Side-chain changes in a nanobody designed against an SMP domain-containing protein

Target, an SMP domain-containing protein from Pentapetalae: MSQEQPQRPQANQFPEATENHASDPGLVLDKNAITIGEALETSALTRAGDKPLDQSDAAAIQAAEMRATGKNQTEPGGLGAMAQSAATRNTRTMPLQKTTLADVVSGAREKLGADKAVTREDAERVIGAELRNKDDMKTTPGGVAGSMAAAATLNQKTKSG

Starting nanobody, with sequential numbering as for the target: QVQLVESGGGLVQSGDSLRLSCTASGRTSEIGRMGWYRQAPGKRRELVADIIGDLLINYADSVKGRFTISRDNTKDTVYLQMNSLKPEDTAVYYCNANRILDFEDYWGKGTQVTVSS

Predicted complex (target, then binder):
């Protein structure tokens, strides 16, 4: 059956997360949650960060900004607007001159008007935004949706520990 | 600081199944994404499937419906169930993992899968 690849599935169809019983070893990490800005900056450091920013990246960044600010629209001149402008400009820019994902999301913590810890719902919204804008219905490895998903996953583990 | 060890590769006939395993050790508490890549002779390494927590699973189009990725968080292990294998699936399969906090990409040494017709 070819339906193994999810259309963006409901969160309740994922494998159940298991709570941990023990603390990590002697070097204790801070229990500070990873913020949306930090997750976005993470995507700049992966191989996805070196790729030209496209419309799916811009949609994901806009969704992340709205989750960070709590508003139902992007900020004028904000990170989401910058990403959309870059994606549009890239459609008519020579390959070596294109704006990369890293160019836009580097410094995202400072470019967002507000920030917060990544929740599971935040990640789900960003994943959905990226997928709706991908012809192959796949997220980019290490990209915006993936970084948000990883941050949400880690935040769940640190809360449980 | 993270080591990945693959197992389960081998020589099989077209139509057979194999199950690959990859176990992570070391500083594994912050691994968010694990996945499988493959590289056939003369080709670029390509993503086969990845899994991030319980939120996100992706497959290459060429394996959809035949391969299933899963993860056992209690053992820091990711699996790739490969059904209905074809000669085109012949490749070295590599386990990959990412720790978000230190921004490092980890790779196993790979396990050979050979599918004869």
């Amino acid at each position: 059956m070819s339906q193994e690849q999810p259309q963006r599935p409901q969160a309740n169809q994922f494998p159940e997360a298991t709570e941990n019983h023990a603390s990590d070893p002697g070097l204790v990490l801070d229990k500070n949650a990873i913020t949306i800005g930090e997750a976005l900056e993470t995507s700049a450091l992966t191989r996805a960060g070196d790729k030209p920013l496209d419309q799916s990246d811009a949609a994901a960044i806009q969704a992340a900004e709205m989750r960070a600010t709590g508003k139902n629209q992007t900020e004028p001149g904000g990170l989401g607007a910058m990403a959309q402008s870059a994606a549009t400009r890239n459609t008519r820019t020579m390959p070596l001159q294109k704006t990369t994902l890293a160019d836009v999301v580097s410094g995202a913590r400072e470019k967002l008007g507000a920030d917060k810890a990544v929740t599971r719902e935040d990640a789900e919204r960003v994943i959905g935004a990226e997928l709706r804008n991908k012809d192959d219905m796949k997220t980019t490895p290490g990209g915006v949706a993936g970084s948000m998903a990883a941050a949400a996953t880690l935040n769940q583990k640190t809360k449980s520990g | 600081q993270v080591q990945l060890v693959e197992s389960g590769g081998g020589l099989v006939q077209s139509g057979d199944s194999l199950r690959l395993s990859c176990t992570a050790s070391g500083r594994t508490s912050e691994i968010g994404r694990m996945g499988w890549y493959r590289q056939a002779p003369g080709k670029r390494r390509e993503l086969v499937a990845d899994i991030i927590g319980d939120l996100l699973i992706n497959y290459a189009d060429s394996v959809k419906g035949r391969f299933t990725i899963s993860r056992d968080n209690t053992k820091d292990t990711v699996y790739l169930q490969m059904n209905s294998l074809k000669p085109e699936d012949t490749a070295v399969y590599y386990c990959n993992a990412n720790r978000i906090l230190d921004f490092e990409d980890y790779w196993g040494k790979g396990t050979q899968v050979t599918v004869s017709s």

All structures and binding changes here were predicted by a computational model, and none was measured.

1. The first variant combined L56Q in CDR2 with L101M in CDR3. Binder L56 had rested against target T139, and L101 against target I34. Computed binding went down sharply relative to the parent sequence, meaning the best design so far. No reliable pose emerged. Making position 56 polar may have cost hydrophobic contact, but either change could have been responsible.

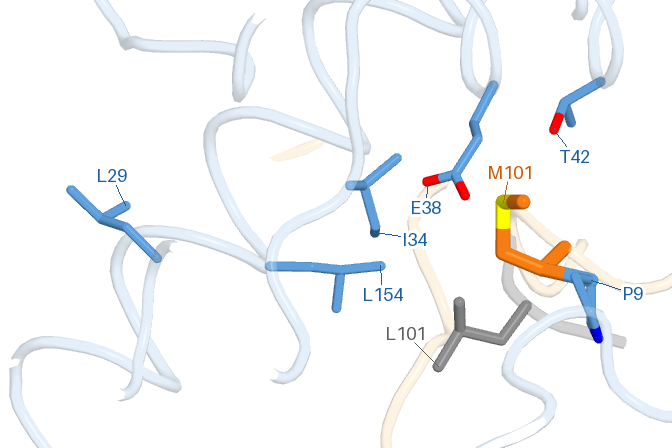
L101M near target I34, E38, T42 and L154, with the old side chain in gray, the new one in orange and target residues in blue. Each close-up shows one of several predicted models, with close polar atoms joined by dashes; some don't hold up in repeat predictions, and the text doesn't count them.

2. G53T and L55I both fell in CDR2, where G53 had grazed target T153 and L55 had lain against target R120 and A149. This was a much poorer predicted binder, with no dependable placement on the target. Threonine and isoleucine both branch close to the backbone, which may have crowded the loop.

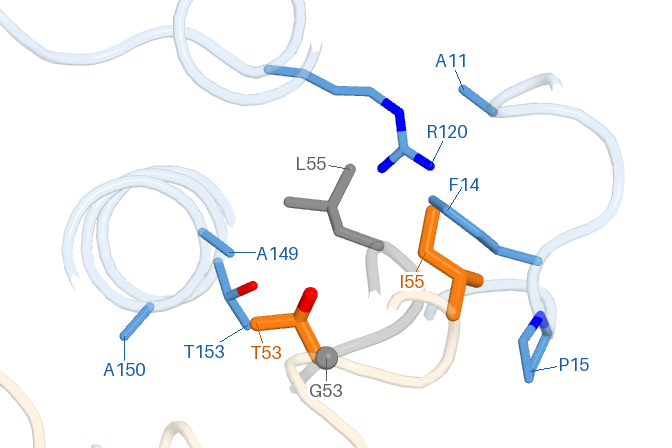
L55I and G53T beside target R120, A149, A150 and T153.

3. Also in CDR2, I52R replaced a side chain seated on target G146, A149 and A150, while Y59F altered a residue whose backbone hydrogen-bonded to target K138. Computed binding fell steeply, and the pose became uncertain. Phenylalanine could in principle keep a backbone bond, so the likelier problem was a long, charged arginine on a small nonpolar patch.

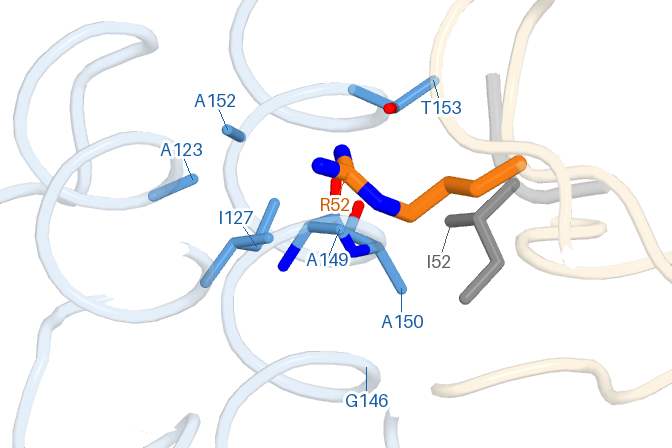
I52R among target I127, G146, A149 and A150.

4. G32A in CDR1 was paired with D102T in CDR3. G32 had only brushed target A150, and D102 had no consistent contact. The result was a better predicted binder and became the parent sequence. In a shifted pose, A32 nestled against target A150, T153 and L154, while T102 remained uninvolved. The added methyl group plausibly filled a gap against the helix, although removing the charge at 102 may also have helped.

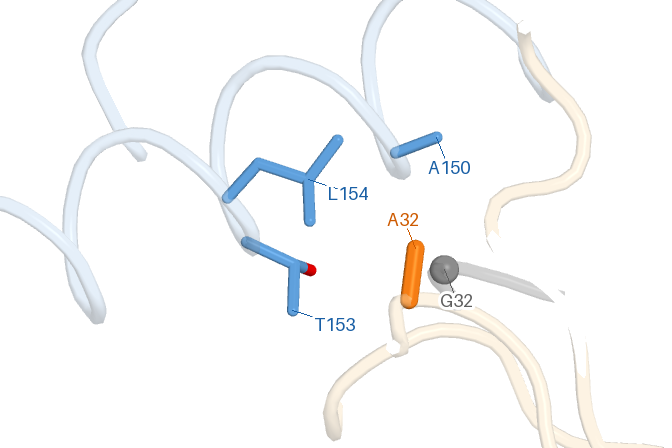
G32A facing target A150, T153 and L154.

5. G53Y and L55S came next in CDR2. In the new parent sequence, G53 still skimmed target T153, and L55 contacted target R120, E124 and A149. Computed binding dropped a long way, and the model could not settle on a pose. Tyrosine may have been too large for the glycine's space, while serine offered little of leucine's nonpolar surface.

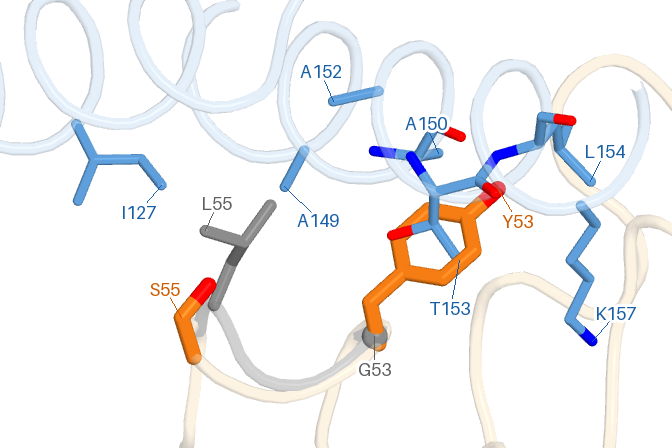
L55S and G53Y near target I127, A149, A150 and T153.

6. This variant carried N58D in CDR2 with R99E and L101R in CDR3. N58 had lightly touched target K138 and T139, R99 had leaned on target L154, and L101 had covered target I34, T42, A150 and L154. Computed binding was about level, and the parent sequence stayed.

The pose moved, and D58 formed a salt bridge with target K138. R101 made one with target E38, lay against target N32 and hydrogen-bonded to the backbone of N32 and A33, while E99 had no lasting contact. Binder L56 reached target I127, and binder R71 no longer sat near the like charge of target K157. These gains may simply have offset the hydrophobic packing lost from CDR3.

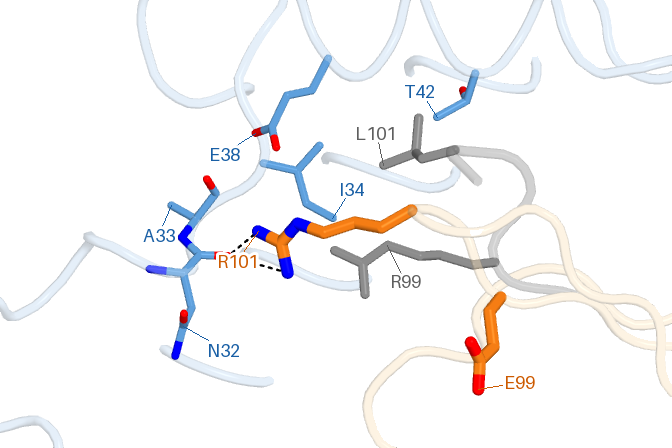
L101R and R99E with target N32, A33, I34, E38 and T42.

7. S29L, L55F and I100F changed one residue in each CDR. S29 had grazed target L154 and K157, L55 had met target R120, E124 and A149, and I100 had packed only against target A150. Computed binding went up substantially, and all three changes entered the parent sequence.

With the pose adjusted, F55 kept the leucine's partners and added target A123 and I127, which binder L56 now also reached. F100 spread across target I34, T42, S147, A150, A151 and L154, while L29 stayed peripheral. The rings probably drove the gain by bridging neighboring stretches of the target and burying more surface, though neither was tested alone.

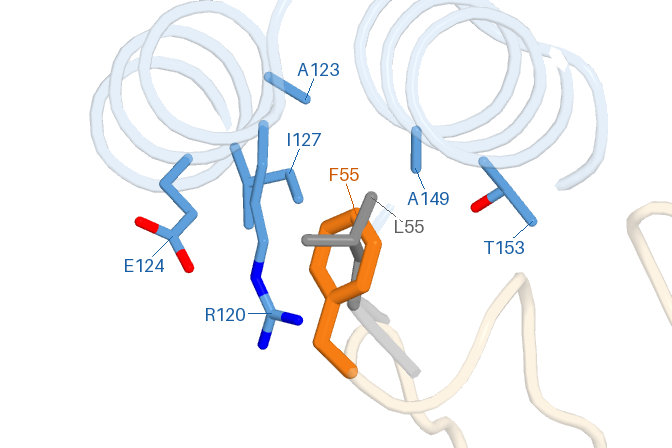
L55F against target R120, A123, E124, I127 and A149.

8. L29K and F55A were combined with Y106N in CDR3. L29 had been at the fringe of target L154 and K157, F55 had spanned target R120, A123, E124, I127 and A149, and Y106 had no regular partner. The variant was a far poorer predicted binder and lacked a trustworthy pose. Trimming the ring to a methyl group probably removed a major anchor, and K29 may have repelled target K157.

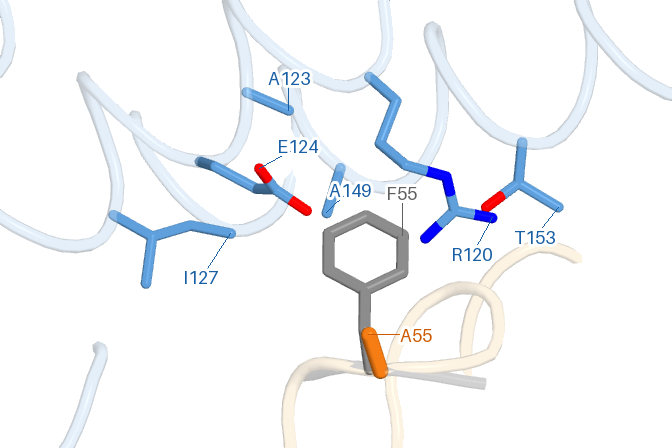
F55A alongside target R120, A123, E124, I127 and A149.

9. Here the changes were L29F, L56S and, in CDR3, E104V. L29 had skimmed target L154 and K157, L56 had rested on target I127 and A149, and E104 had no steady contact. Computed binding went down heavily. In the shifted complex, S56 only brushed target I127, T139 and A149, while F29 stayed marginal and V104 unengaged. Binder N58 gained contact with target K138 and a hydrogen bond to the T139 backbone, apparently too little to replace the leucine's packing.

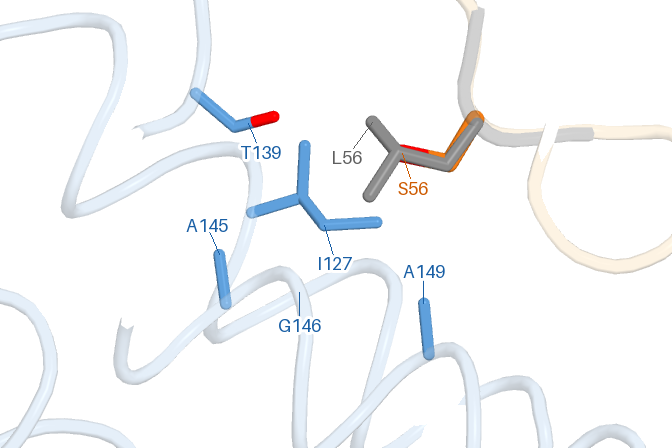
L56S near target I127, T139 and A149.

10. A32V was tried with the CDR3 changes F103G and E104V. A32 had sat on target A150, T153 and L154, F103 had lain across target T42, L45 and T46, and E104 had no stable partner. This was a poorer predicted binder. V32 kept the alanine's partners, but G103 and V104 held no contact, and as the pose shifted, framework D76 lost its salt bridge to target K157. Removing the ring from its helical patch was a likely cost, though valine's extra bulk could have contributed.

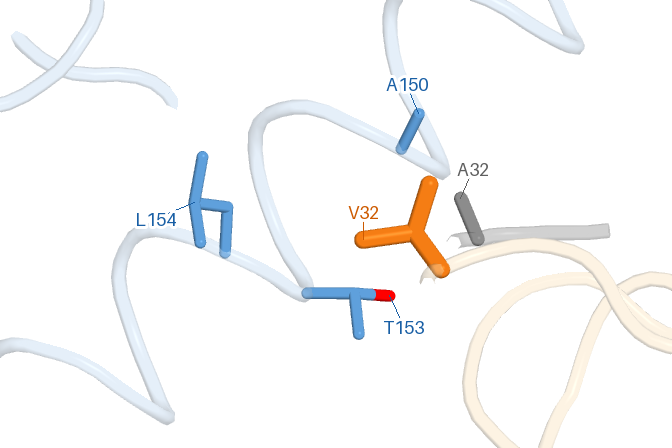
A32V beside target A150, T153 and L154.

11. L29D and E104M altered a residue at the edge of target L154 and K157 and another with no persistent contact. Computed binding was essentially unchanged, so the parent sequence was kept. D29 remained peripheral, with no salt bridge to K157, and M104 found no partner. A pose shift brought binder R99 onto target L154 and binder L101 onto target P141 and G142, while binder F103 left target T46. Leucine therefore seemed dispensable at 29.

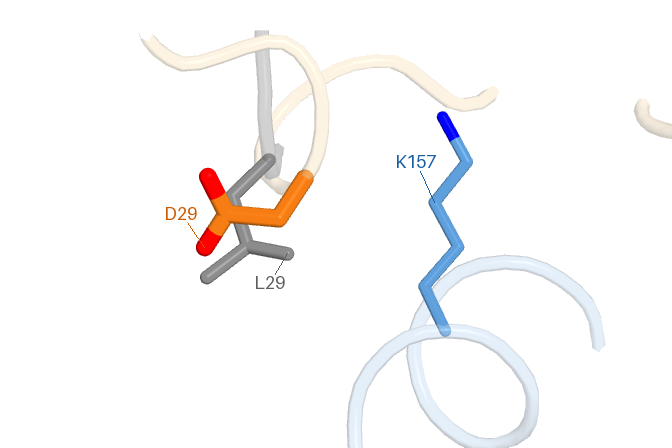
L29D next to target K157.

12. T28M and I31W in CDR1 accompanied F55I. Both T28 and I31 had hydrogen-bonded through their backbones to target K157, and F55 had bridged from target R120 and I127 to A149. Computed binding declined severely, leaving no credible pose. Larger side chains may have displaced the CDR1 backbone, and isoleucine at 55 had already featured in the large loss of variant 2.

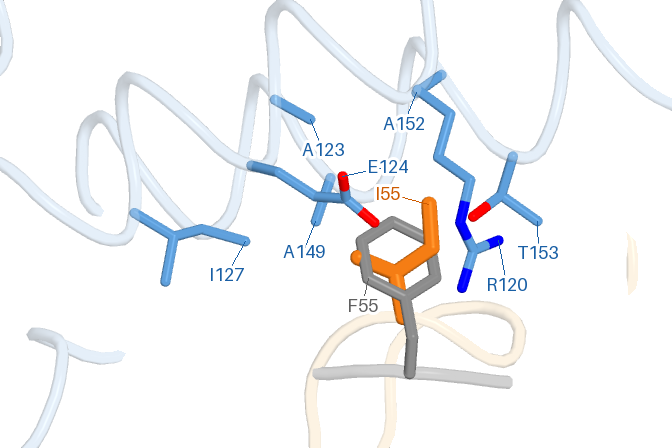
F55I with target R120, A123, E124, I127 and A149.

13. The next variant joined L29W, A32E and Y106W. L29 had lightly met target L154 and K157, A32 had fitted against target A150, T153 and L154, and Y106 had no sustained contact. It was a much poorer predicted binder.

The pose changed, with E32 keeping A150 and L154 but losing T153, W29 only grazing K157, and W106 still unengaged. Target K157 lost both its hydrogen bond to the binder T28 backbone and its salt bridge to binder D76, although binder N58 gained a bond to the target T139 backbone. A carboxylate probably suited this largely nonpolar spot badly, and the tryptophan at 29 may have added to the displacement.

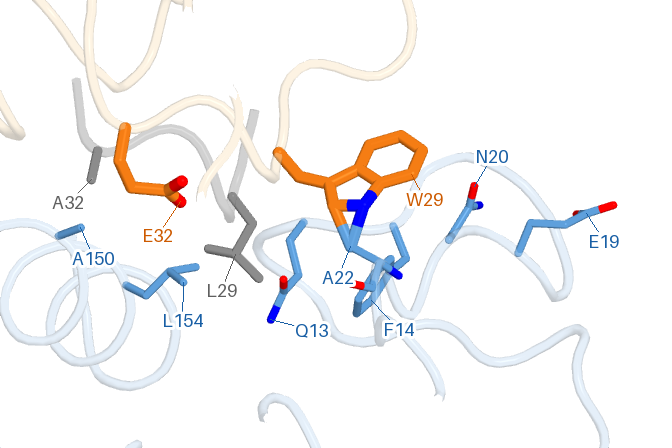
A32E and L29W near target Q13, F14, A150 and L154.

14. R27K changed a CDR1 residue with no consistent contact, while F55E replaced the ring lying on target R120, A123, E124, I127 and A149. Down went computed binding, by a wide margin, and no pose was convincing. Glutamate might have paired with R120, but it would also have brought charge near E124 and the nonpolar I127, making it the likelier cause.

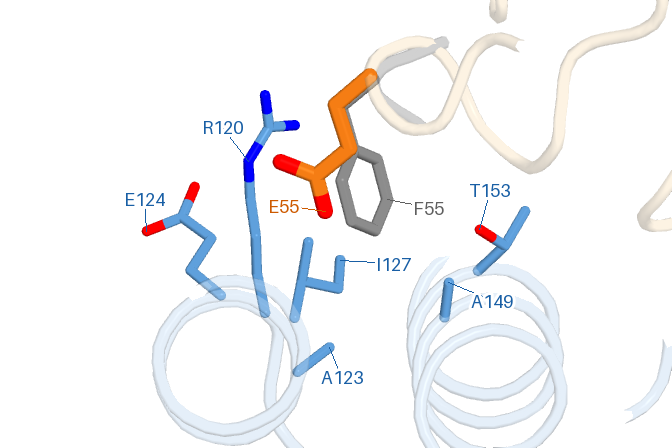
F55E among target R120, E124, I127 and A149.

15. F55Y, L56F and Y59I all lay in CDR2. F55 had occupied the target site around A123 and E124, L56 had touched target I127 and A149, and the Y59 backbone had bonded to target K138. The combination was a far poorer predicted binder. In an altered pose, Y55 kept target R120, I127 and A149 but lost A123 and E124. F56 added target A145 and G146, and I59 lost the K138 bond. The larger residues may have levered the loop out of position, so touching new target residues need not mean a better fit.

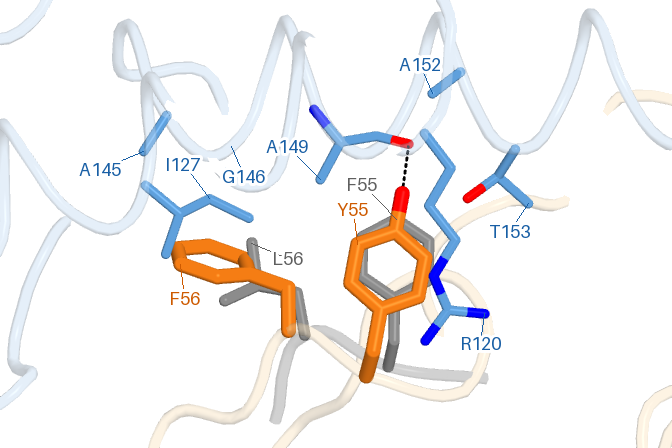
F55Y and L56F against target R120, I127, A145, G146 and A149.

16. G53N, F55W and F100L were made together. G53 had been just within reach of target T153, F55 had covered the target surface between R120 and A149, and F100 had extended from target I34 and T42 to L154. Computed binding went down greatly, with no well-defined complex. Crowding in CDR2 and reduced coverage by L100 were both plausible, but could not be separated.

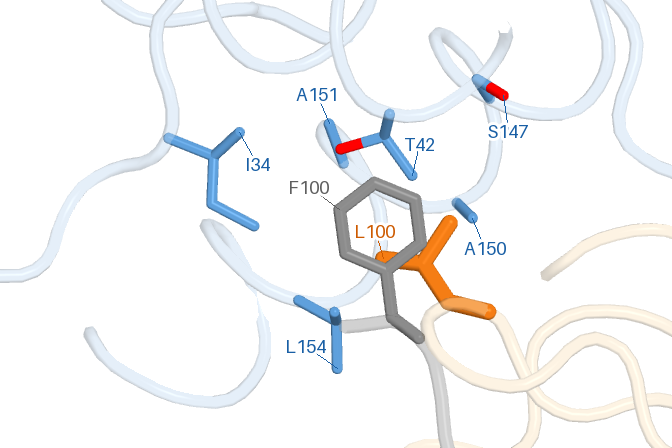
F100L surrounded by target I34, T42, S147, A150, A151 and L154.

17. L29Y and L56P replaced one leucine that skimmed target L154 and K157 and another that rested on target I127 and A149. A much poorer predicted binder resulted, without a reliable pose. Proline may have distorted CDR2 as well as shortening the side chain. Still, every variant with an aromatic residue at 29 fared badly, so tyrosine could not be cleared.

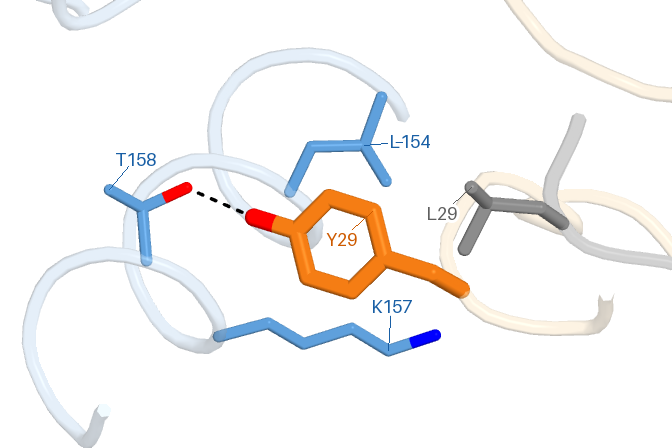
L29Y near target L154, K157 and T158.

The best design overall was variant 7, carrying S29L, G32A, L55F, I100F and D102T. It was a far better predicted binder than the starting nanobody, and its interface was modelled with confidence.

Final sequence: QVQLVESGGGLVQSGDSLRLSCTASGRTLEIARMGWYRQAPGKRRELVADIIGDFLINYADSVKGRFTISRDNTKDTVYLQMNSLKPEDTAVYYCNANRFLTFEDYWGKGTQVTVSS

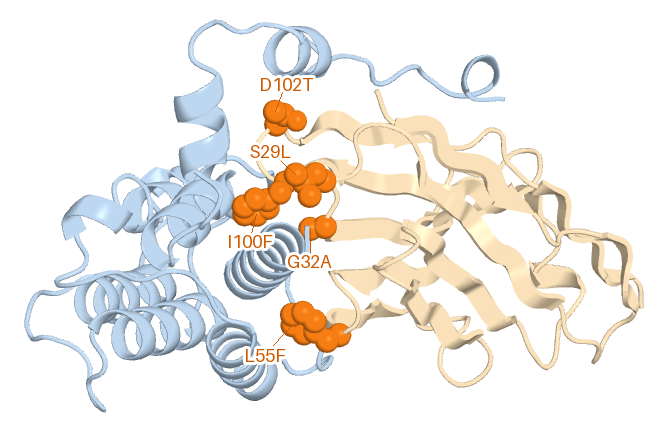
The final complex, with the target in pale blue, the binder in pale orange and the side chains that differ from the start as orange spheres.

For this target, the predictions favored closely fitted nonpolar side chains along the helix from A145 to K157 and on the surfaces beside it. Phenylalanine was preferred at binder 55, against target R120, A123, E124, I127 and A149, and at binder 100, between target I34, T42 and the helix around A150. Binder F103 covered target T42, L45 and T46. Between the rings, the favored binder residues were a small alanine at 32, isoleucine at 52, glycine at 53 and leucine at 56.

Polar contacts framed this core. Binder D54, D61 and D76 paired with target R120, K138 and K157, respectively, and binder N58 hydrogen-bonded to target T139. The binder backbone bonded to target K157 at 28 and 31 and to target K138 at 59.

The predictions argued against charge at binder 32, 52 or 55, side chains at 53, replacing L56, removing the F103 ring, or exchanging F55 for anything smaller or larger. Extra salt bridges gave no net predicted gain when hydrophobic packing was lost with them. Because every variant carried several changes, these preferences remained inferences from combinations.